Target, a DUF465 domain-containing protein: MDTTSPSDIALKLAELRQQHRALDERIAQLAANAGDELEAKRLKRRKLQLKDCIARLESLLIPDEPA

Starting antibody Fv: VH: QVQLQQSGPRLVRPSQTLSLTCAISGDSTWDEFTYDSWIRQSPSRGLEWLGRTWYIFVPFDDYAVSVKSRITVNPDTSRNQFTLQLNSVTPEDTALYYCARDDNGDGSVFEPLGYWGQGTLVTVSS VL: QSALTQPASVSGSPGQSITISCTGTSSDDGGMDFVSWYQQHPDKAPKVLLYEVSKRESGVSSRFSGSKSGNTASLTISGLQAEDQADYHCSSEGSSDYDVFGGGTKLTVL

The predicted pose of the binder on its target:
Amino acid sequence: MDTTSPSDIALKLAELRQQHRALDERIAQLAANAGDELEAKRLKRRKLQLKDCIARLESLLIPDEPA
Amino acid sequence: QVQLQQSGPRLVRPSQTLSLTCAISGDSTWDEFTYDSWIRQSPSRGLEWLGRTWYIFVPFDDYAVSVKSRITVNPDTSRNQFTLQLNSVTPEDTALYYCARDDNGDGSVFEPLGYWGQGTLVTVSS
Amino acid sequence: QSALTQPASVSGSPGQSITISCTGTSSDDGGMDFVSWYQQHPDKAPKVLLYEVSKRESGVSSRFSGSKSGNTASLTISGLQAEDQADYHCSSEGSSDYDVFGGGTKLTVL
Repeated sequence: MDTTSPSDIALKLAELRQQHRALDERIAQLAANAGDELEAKRLKRRKLQLKDCIARLESLLIPDEPA
Repeated sequence: QVQLQQSGPRLVRPSQTLSLTCAISGDSTWDEFTYDSWIRQSPSRGLEWLGRTWYIFVPFDDYAVSVKSRITVNPDTSRNQFTLQLNSVTPEDTALYYCARDDNGDGSVFEPLGYWGQGTLVTVSS
Repeated sequence: QSALTQPASVSGSPGQSITISCTGTSSDDGGMDFVSWYQQHPDKAPKVLLYEVSKRESGVSSRFSGSKSGNTASLTISGLQAEDQADYHCSSEGSSDYDVFGGGTKLTVL
């Protein structure tokens, strides 16, 4: 059942963007440790997944362009 | 205990639509970290991922290139289930069909297909 | 054709170790870094053993281990037991599809 308003989508987007920024910070922290290369790859894959979710939800908020 | 229970017809005639349902129990999570897939298995092609769906306020999907023109996968969060529709079937669509949910964790890592339905052998024949 | 190549069959005796290979093509997204392994007994759904190359799913015996070298992932089963006789499938993320499976390997325990 779709009962979602644009403001609810915007709130979720803010949450996802914050998660995405937190992953950037974690990846940067791992960059100095050779033993964390696999973990950094895992976090980068997760970051790409979040970016895809963000992009798809953003498309729901784009207003129609005049014809 | 997460369990997936499949239902749907086992015989479908060519050119018709194959429709299957996967009911989930033991987990009612629908978020950006939870993906539900359909996979089929045949002797000639082995395991073949068909598509997935997830739900964040509205449904989203990804489909395998080989079936993208014919497939729809939909969540039904109110019944805690998801469905497969495969249009215009041919005998080449005869296979054992599985539904699966990824083994979602706390959202920190990619997870495999951790939970599988029991399988439904669908025969496409005149 | 599967993009992931597995041997059609392998065999071993109880107590031995065996290895099943899964070879992909080169991937720009690091797809072989996210290989999963599934065990499938006759008339049963696949069951995940390993993910992300070497991580064991909860409840999976430490006799199952995974590794990767170049574009080849490997599943190793040590201390082979009769109940290990099954089909084994690898999977990874493909360039266009989110899951791609190998052709499967039938393990026979002699």

The site was mostly helical, with basic residues (K12, K41, R42, R45, R46, R56) alongside nonpolar ones (I9, L16, C53, L60). The heavy chain covered the nonpolar part, while the light chain met K41, R42 and R45 with acidic side chains. All structures and binding effects here were computed, not measured. Antibody residues are marked heavy or light, unmarked residues are the target's, and numbering is sequential along each chain.

The first design, heavy F33→N/W54→D/F110→N, replaced rings that respectively lay against R46, grazed C53 and rested on R45. Predicted binding was far weaker than for the starting antibody, which remained the working design. The variant could not be placed reliably on the target, suggesting that small polar groups could not replace this much aromatic surface.

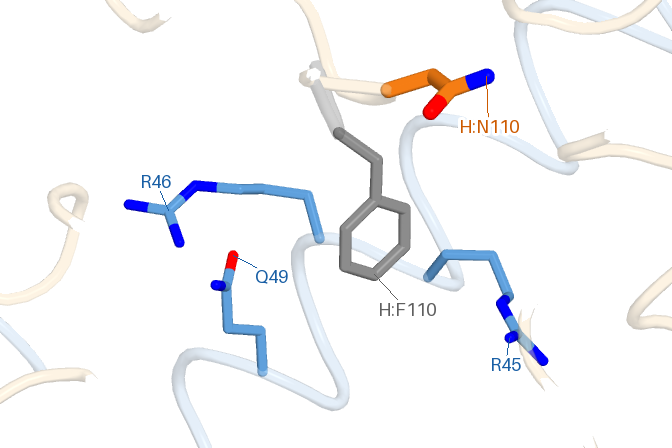
Heavy F110→N laid onto the earlier pose, with the old side chain gray, the new one orange and target R45, R46 and Q49 blue. Dashes in these pictures mark polar contacts in a single prediction; the description keeps to bonds found in a majority of the models.

In heavy F33→W/light D97→R, the phenylalanine had touched R46 and the aspartate had lacked a steady partner. The pair was classed computationally as affinity-enhancing and became the working design. Heavy W33 reached Q19 as well as R46, and light R97 formed a salt bridge with D52. The broader ring, the charge reversal near an acidic residue, or both may have helped.

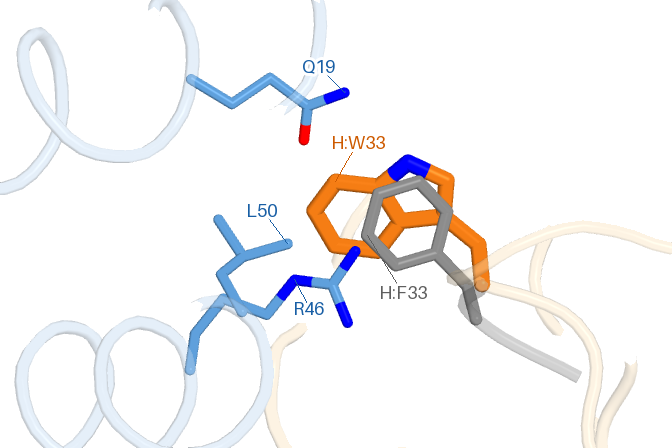
Heavy F33→W with target Q19, R46 and L50.

Next came heavy E32→S/V58→D with light E52→Y/R97→Y. Heavy E32, light E52 and light R97 had made salt bridges with K12, R42 and D52, respectively, and heavy V58 had touched R56 and L60. This design was predicted to bind far worse and was dropped. No dependable pose emerged, plausibly because charge pairs were removed while an acid was placed beside a leucine.

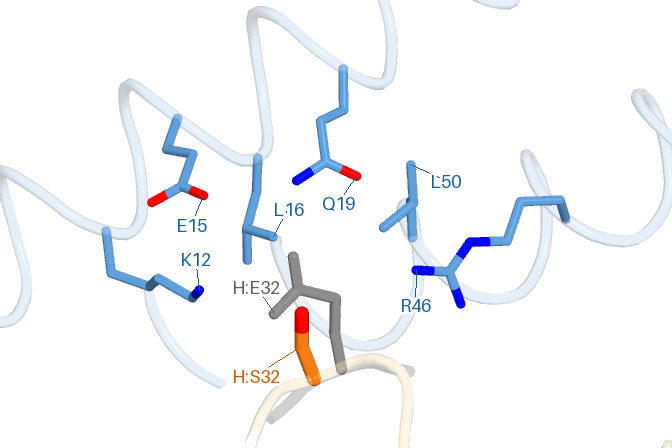
Heavy E32→S laid onto the earlier pose, with target K12, E15, L16 and Q19.

In heavy D36→W/I56→V/G107→Y with light S96→V, only the isoleucine had held steady contacts, with K12 and C53. Modelled recognition improved, and all these mutations were carried forward. Heavy V56 kept the same partners, heavy Y107 reached L43 and heavy W33 gained L50, although heavy E32 lost a backbone hydrogen bond to R46. Heavy W36 and light V96 found no steady partner. The added nonpolar contact may explain the gain.

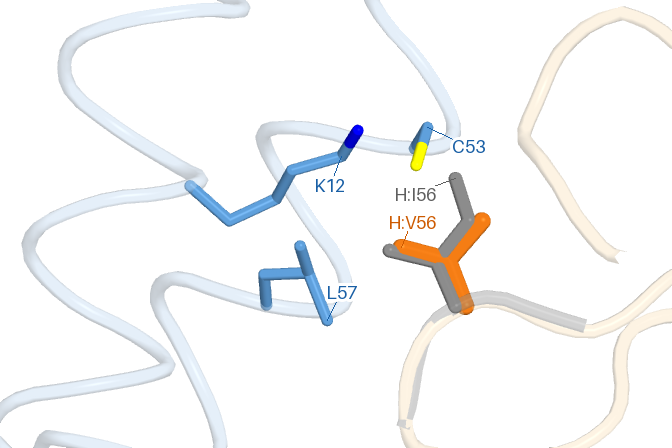
Heavy I56→V with target K12, C53 and L57.

Heavy Y35→L/F60→Y with light G31→R/K55→S changed a phenylalanine lying against C53 and R56, plus residues with little or no target contact. The mutations lowered predicted affinity and were not kept. Heavy Y60 added a hydrogen bond to the C53 backbone, the other new residues gained nothing, and heavy F110 lost R46. Burying a hydroxyl may have cost more than its bond returned.

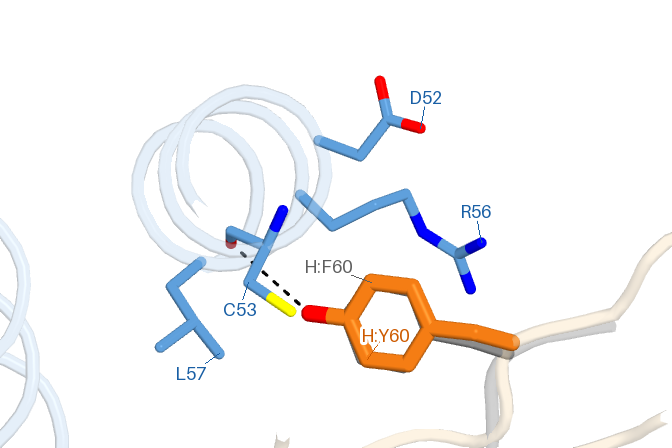
Heavy F60→Y with target C53, R56 and L57.

In heavy W33→S/Y107→W/S108→Y with light E93→Q, the old tryptophan had touched R46 and L50, the tyrosine L43 and the serine nothing steadily, while the glutamate had paired with R45. Predicted binding was about as strong as in the working design, which was retained. Heavy S33 hydrogen-bonded to R46, heavy W107 met A22, L23 and R46, and heavy Y108 engaged R26, R42 and L43. Light Q93 bonded to R45 through its backbone. The wider CDR-H3 contacts may have offset the lost ring and salt bridge.

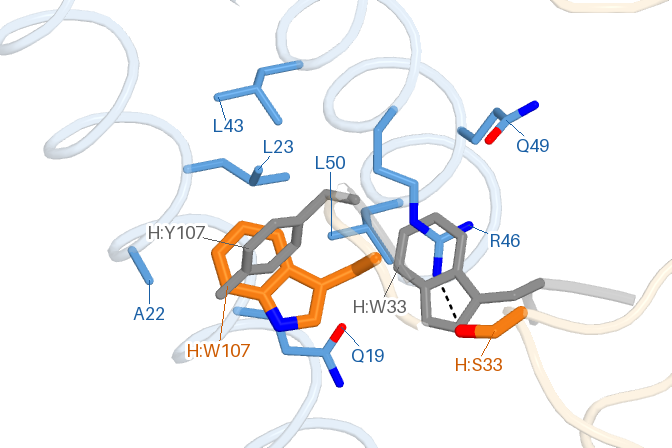
Heavy Y107→W/W33→S with target A22, L23, L43, R46 and L50.

Heavy F60→Q/light F34→Q replaced one ring facing C53 and R56 and another spanning L38, K41, R42 and R45. The pair was predicted to be strongly affinity-reducing and was discarded. Heavy Q60 kept its neighbours, but light Q34 retained only R42, and heavy W33 and heavy F110 each lost contact area. Glutamine probably covered the long basic side chains less well than a flat ring.

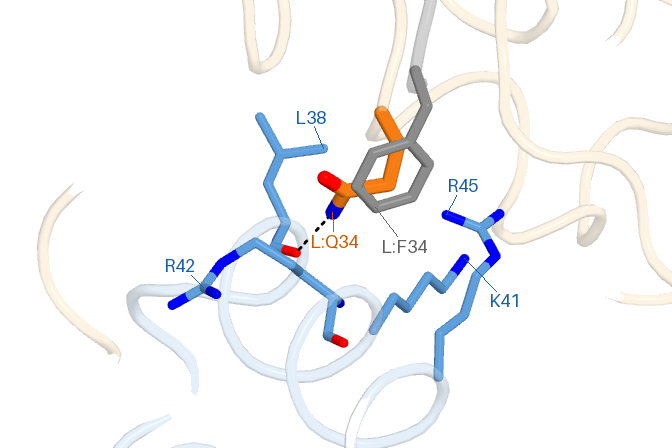
Light F34→Q with target L38, K41, R42 and R45.

The next design was heavy W54→F/F57→V with light E93→S. The tryptophan had no steady partner, the phenylalanine touched T4, D8, I9, K12 and L57, and the glutamate paired with R45. It was predicted to bind far better and became the working design. Heavy F54 only brushed R56, heavy V57 kept D8 and K12, and light S93 bonded to R45 through its backbone. These sparse contacts do not explain the gain, but the pose also shifted: heavy W33 reached C53, heavy V58 reached T4 and heavy F60 reached L57, while heavy E32 left L16 and Q19. Smaller side chains may have let the antibody settle more favorably against the helix.

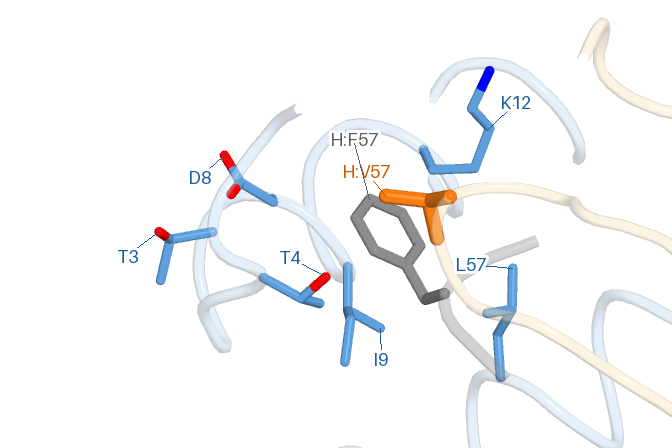
Heavy F57→V with target T4, D8, I9, K12 and L57.

Light D33→T/E52→D/V96→T altered the salt-bridge partners of K41 and R42, and a valine that by then lay against L48, Q49 and D52. Computed recognition was poorer, so the working design stood. Light D52 still paired with R42, but light T33 touched K41 without a salt bridge and light T96 merely grazed R45. The lost charge pair and nonpolar contact were likely causes.

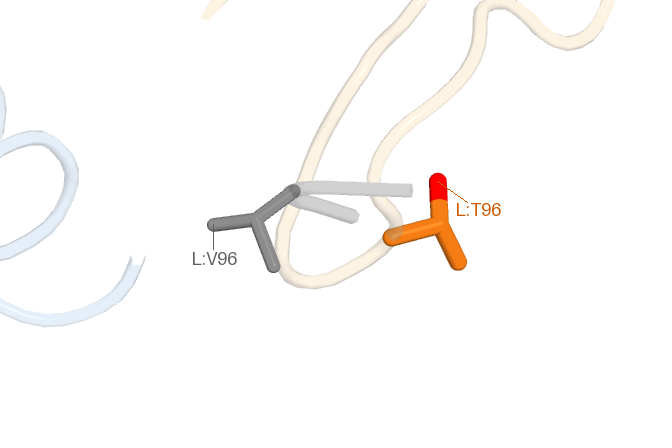
Light V96→T, with the old binder laid onto the new pose.

In heavy V58→F/Y107→F with light E52→R, the old residues had contacted T4, R46 and R42, respectively. Introducing these mutations lowered expected affinity, and they were set aside. Heavy F58 met L60, and heavy F107 stayed against R46 without the earlier backbone hydrogen bond. Light R52 put a positive charge beside R42, so repulsion probably contributed.

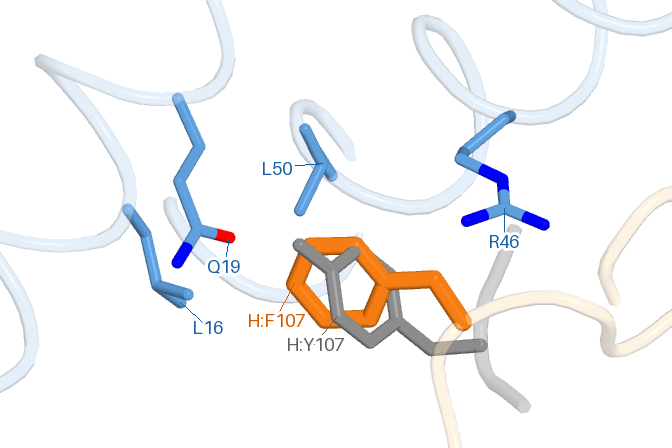
Heavy Y107→F with target Q19, R46 and L50.

Heavy W33→Y/F60→E changed the tryptophan on L50 and C53 and the phenylalanine on C53, R56, L57 and L60. Modelled binding was far weaker, and neither mutation was kept. The pose was too uncertain to read contacts from, but a charge would be expected to sit poorly among those leucines.

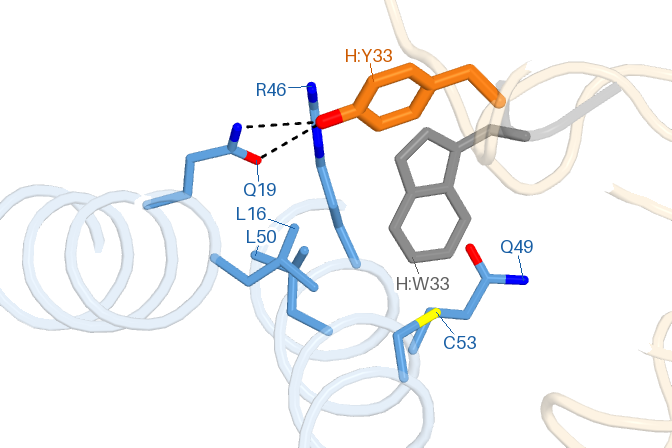
Heavy W33→Y with target R46, L50 and C53.

In heavy F54→N/D61→Y/Y107→L, the phenylalanine had brushed R56, the aspartate's backbone had bonded to R56, and the tyrosine had rested on R46. The design was classed as affinity-reducing in the prediction and dropped. Heavy N54 grazed C53 and heavy Y61 kept its backbone bond, while heavy L107 touched R46 but lost the hydrogen bond to it. Heavy W33 left C53 and light V96 left D52, suggesting a looser fit overall.

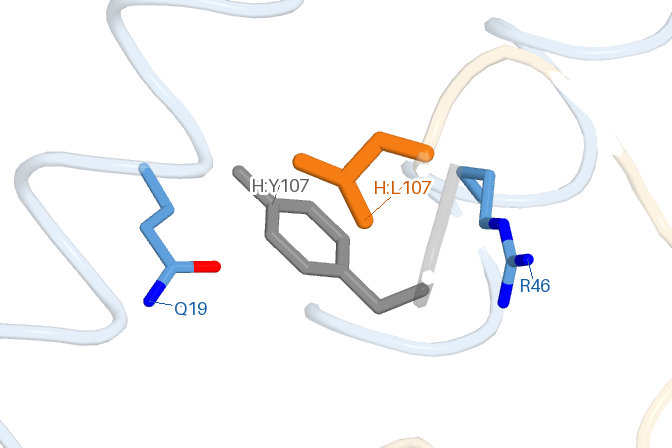
Heavy Y107→L with target Q19 and R46, the old binder laid onto the new pose.

Light F34→M/V96→L/R97→H replaced the ring over K41, R42 and R45, the valine on L48, Q49 and D52, and the arginine paired with D52. It was expected to bind far worse than the working design and was not adopted. Light M34 lost K41, light L96 only skimmed R45 and D52, and light H97 had no steady contact. Histidine, shorter and mostly uncharged, probably could not stand in for arginine, and leucine may have fitted poorly.

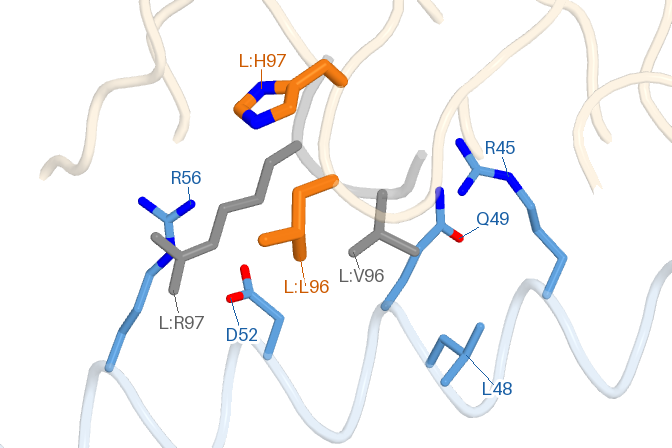
Light V96→L/R97→H with target L48, Q49, D52 and R56.

Heavy F60→Y/Y107→W enlarged the ring on C53, R56, L57 and L60 and the ring on R46. Predicted recognition was far poorer, leaving the working design unchanged. Heavy W107 touched only R46. Heavy Y60 again bonded to the C53 backbone but lacked L57 and L60, and R56 lost its bonds to heavy D61 and heavy D62. Satisfying the hydroxyl may have drawn the ring off the leucines.

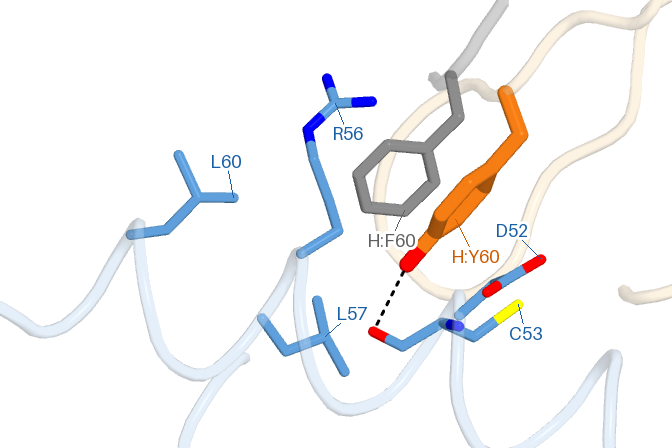
Heavy F60→Y with target C53, R56, L57 and L60.

In heavy V57→I/Y107→N, the valine had touched D8 and K12, and the tyrosine R46. The mutations sharply lowered computed affinity and were discarded. Heavy I57 met T4, K12 and L57, while heavy N107 kept only the backbone bond to R46. Heavy W33 lost C53, and light S95 lost its bond to R45. Extra bulk in CDR-H2 or the missing ring on R46 may have disturbed the fit.

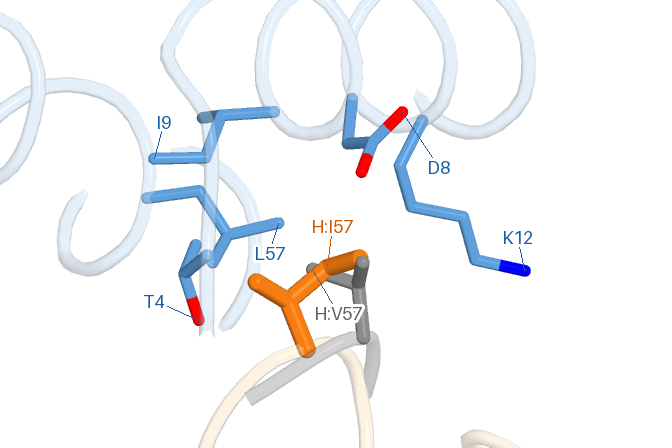
Heavy V57→I with target T4, D8, K12 and L57.

Heavy Y35→H/F110→D replaced a tyrosine grazing Q49 and a phenylalanine lying against R45 and Q49. Binding was predicted to be far weaker, and the design was dropped. Heavy H35 had no steady partner, heavy D110 formed a salt bridge with R46, and heavy W33 lost C53. The new charge pair apparently did not make up for the lost aromatic contact.

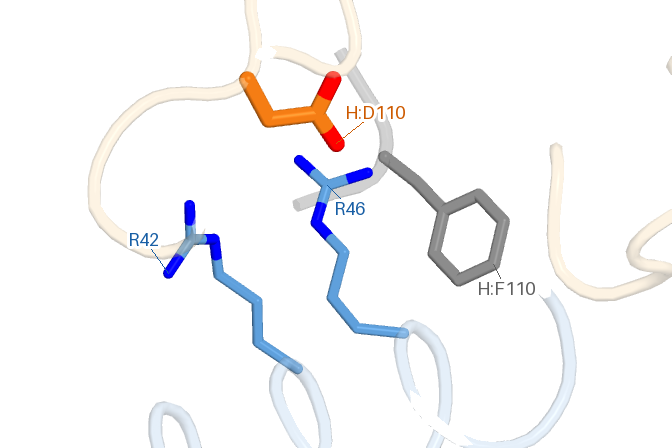
Heavy F110→D with target R42 and R46, the old binder laid onto the new pose.

In heavy V57→K/D61→E with light F34→H/S95→G, the valine had touched D8 and K12, and the phenylalanine K41, R42 and R45. The aspartate and serine had made backbone bonds to R56 and R45, respectively. The set was computed to be strongly affinity-reducing and was not kept. In a shifted pose, heavy K57 met L16 and heavy E61 added M1, but light H34 and light G95 had no steady contacts and light D33 lost K41. The light chain's reduced hold on the basic patch probably mattered.

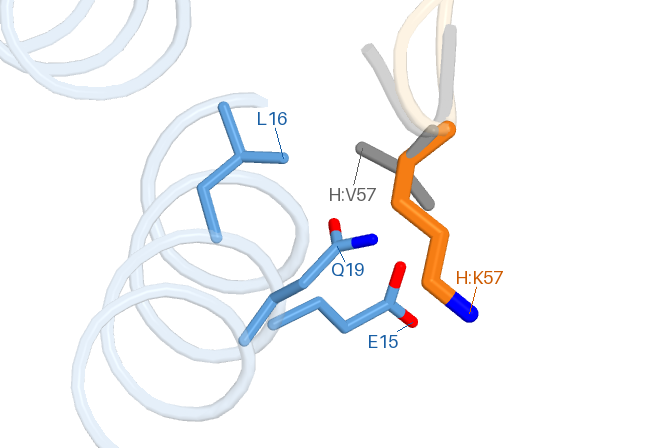
Heavy V57→K with target E15, L16 and Q19, the old binder laid onto the new pose.

The best design overall carried heavy F33→W/D36→W/W54→F/I56→V/F57→V/G107→Y and light E93→S/S96→V/D97→R, and was predicted to bind far better than the start.

Final sequence: VH: QVQLQQSGPRLVRPSQTLSLTCAISGDSTWDEWTYWSWIRQSPSRGLEWLGRTFYVVVPFDDYAVSVKSRITVNPDTSRNQFTLQLNSVTPEDTALYYCARDDNGDYSVFEPLGYWGQGTLVTVSS VL: QSALTQPASVSGSPGQSITISCTGTSSDDGGMDFVSWYQQHPDKAPKVLLYEVSKRESGVSSRFSGSKSGNTASLTISGLQAEDQADYHCSSSGSVRYDVFGGGTKLTVL

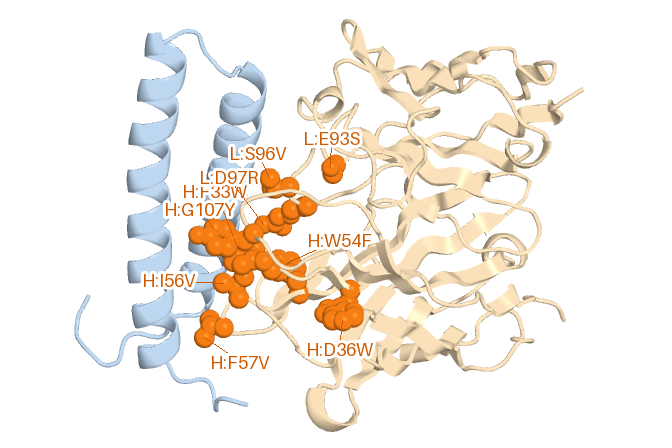
The final complex, with the target pale blue, the binder pale orange and side chains that differ from the start as orange spheres.

Mutations always came in groups, so preferences at single positions remain inferences. The predictions favored aromatic cover: phenylalanine at heavy 60 on C53, R56, L57 and L60, tryptophan at heavy 33 on L50 and C53, and light F34, heavy F110 and heavy Y107 over the basic stretch from K41 to R46. Heavy W33 was replaceable once, alongside wider CDR-H3 contacts. Around these rings they favored matched charges, with heavy E32 at K12, heavy D62 at R56, light D33 at K41, light E52 at R42 and light R97 at D52. Compact side chains completed the favored fit: valine at heavy 56, heavy 57 and light 96, and serine at light 93, even at the cost of a salt bridge. The predictions disfavored designs with polar replacements at heavy 60 (even tyrosine), heavy 110 or light 34, or with a positive charge facing R42.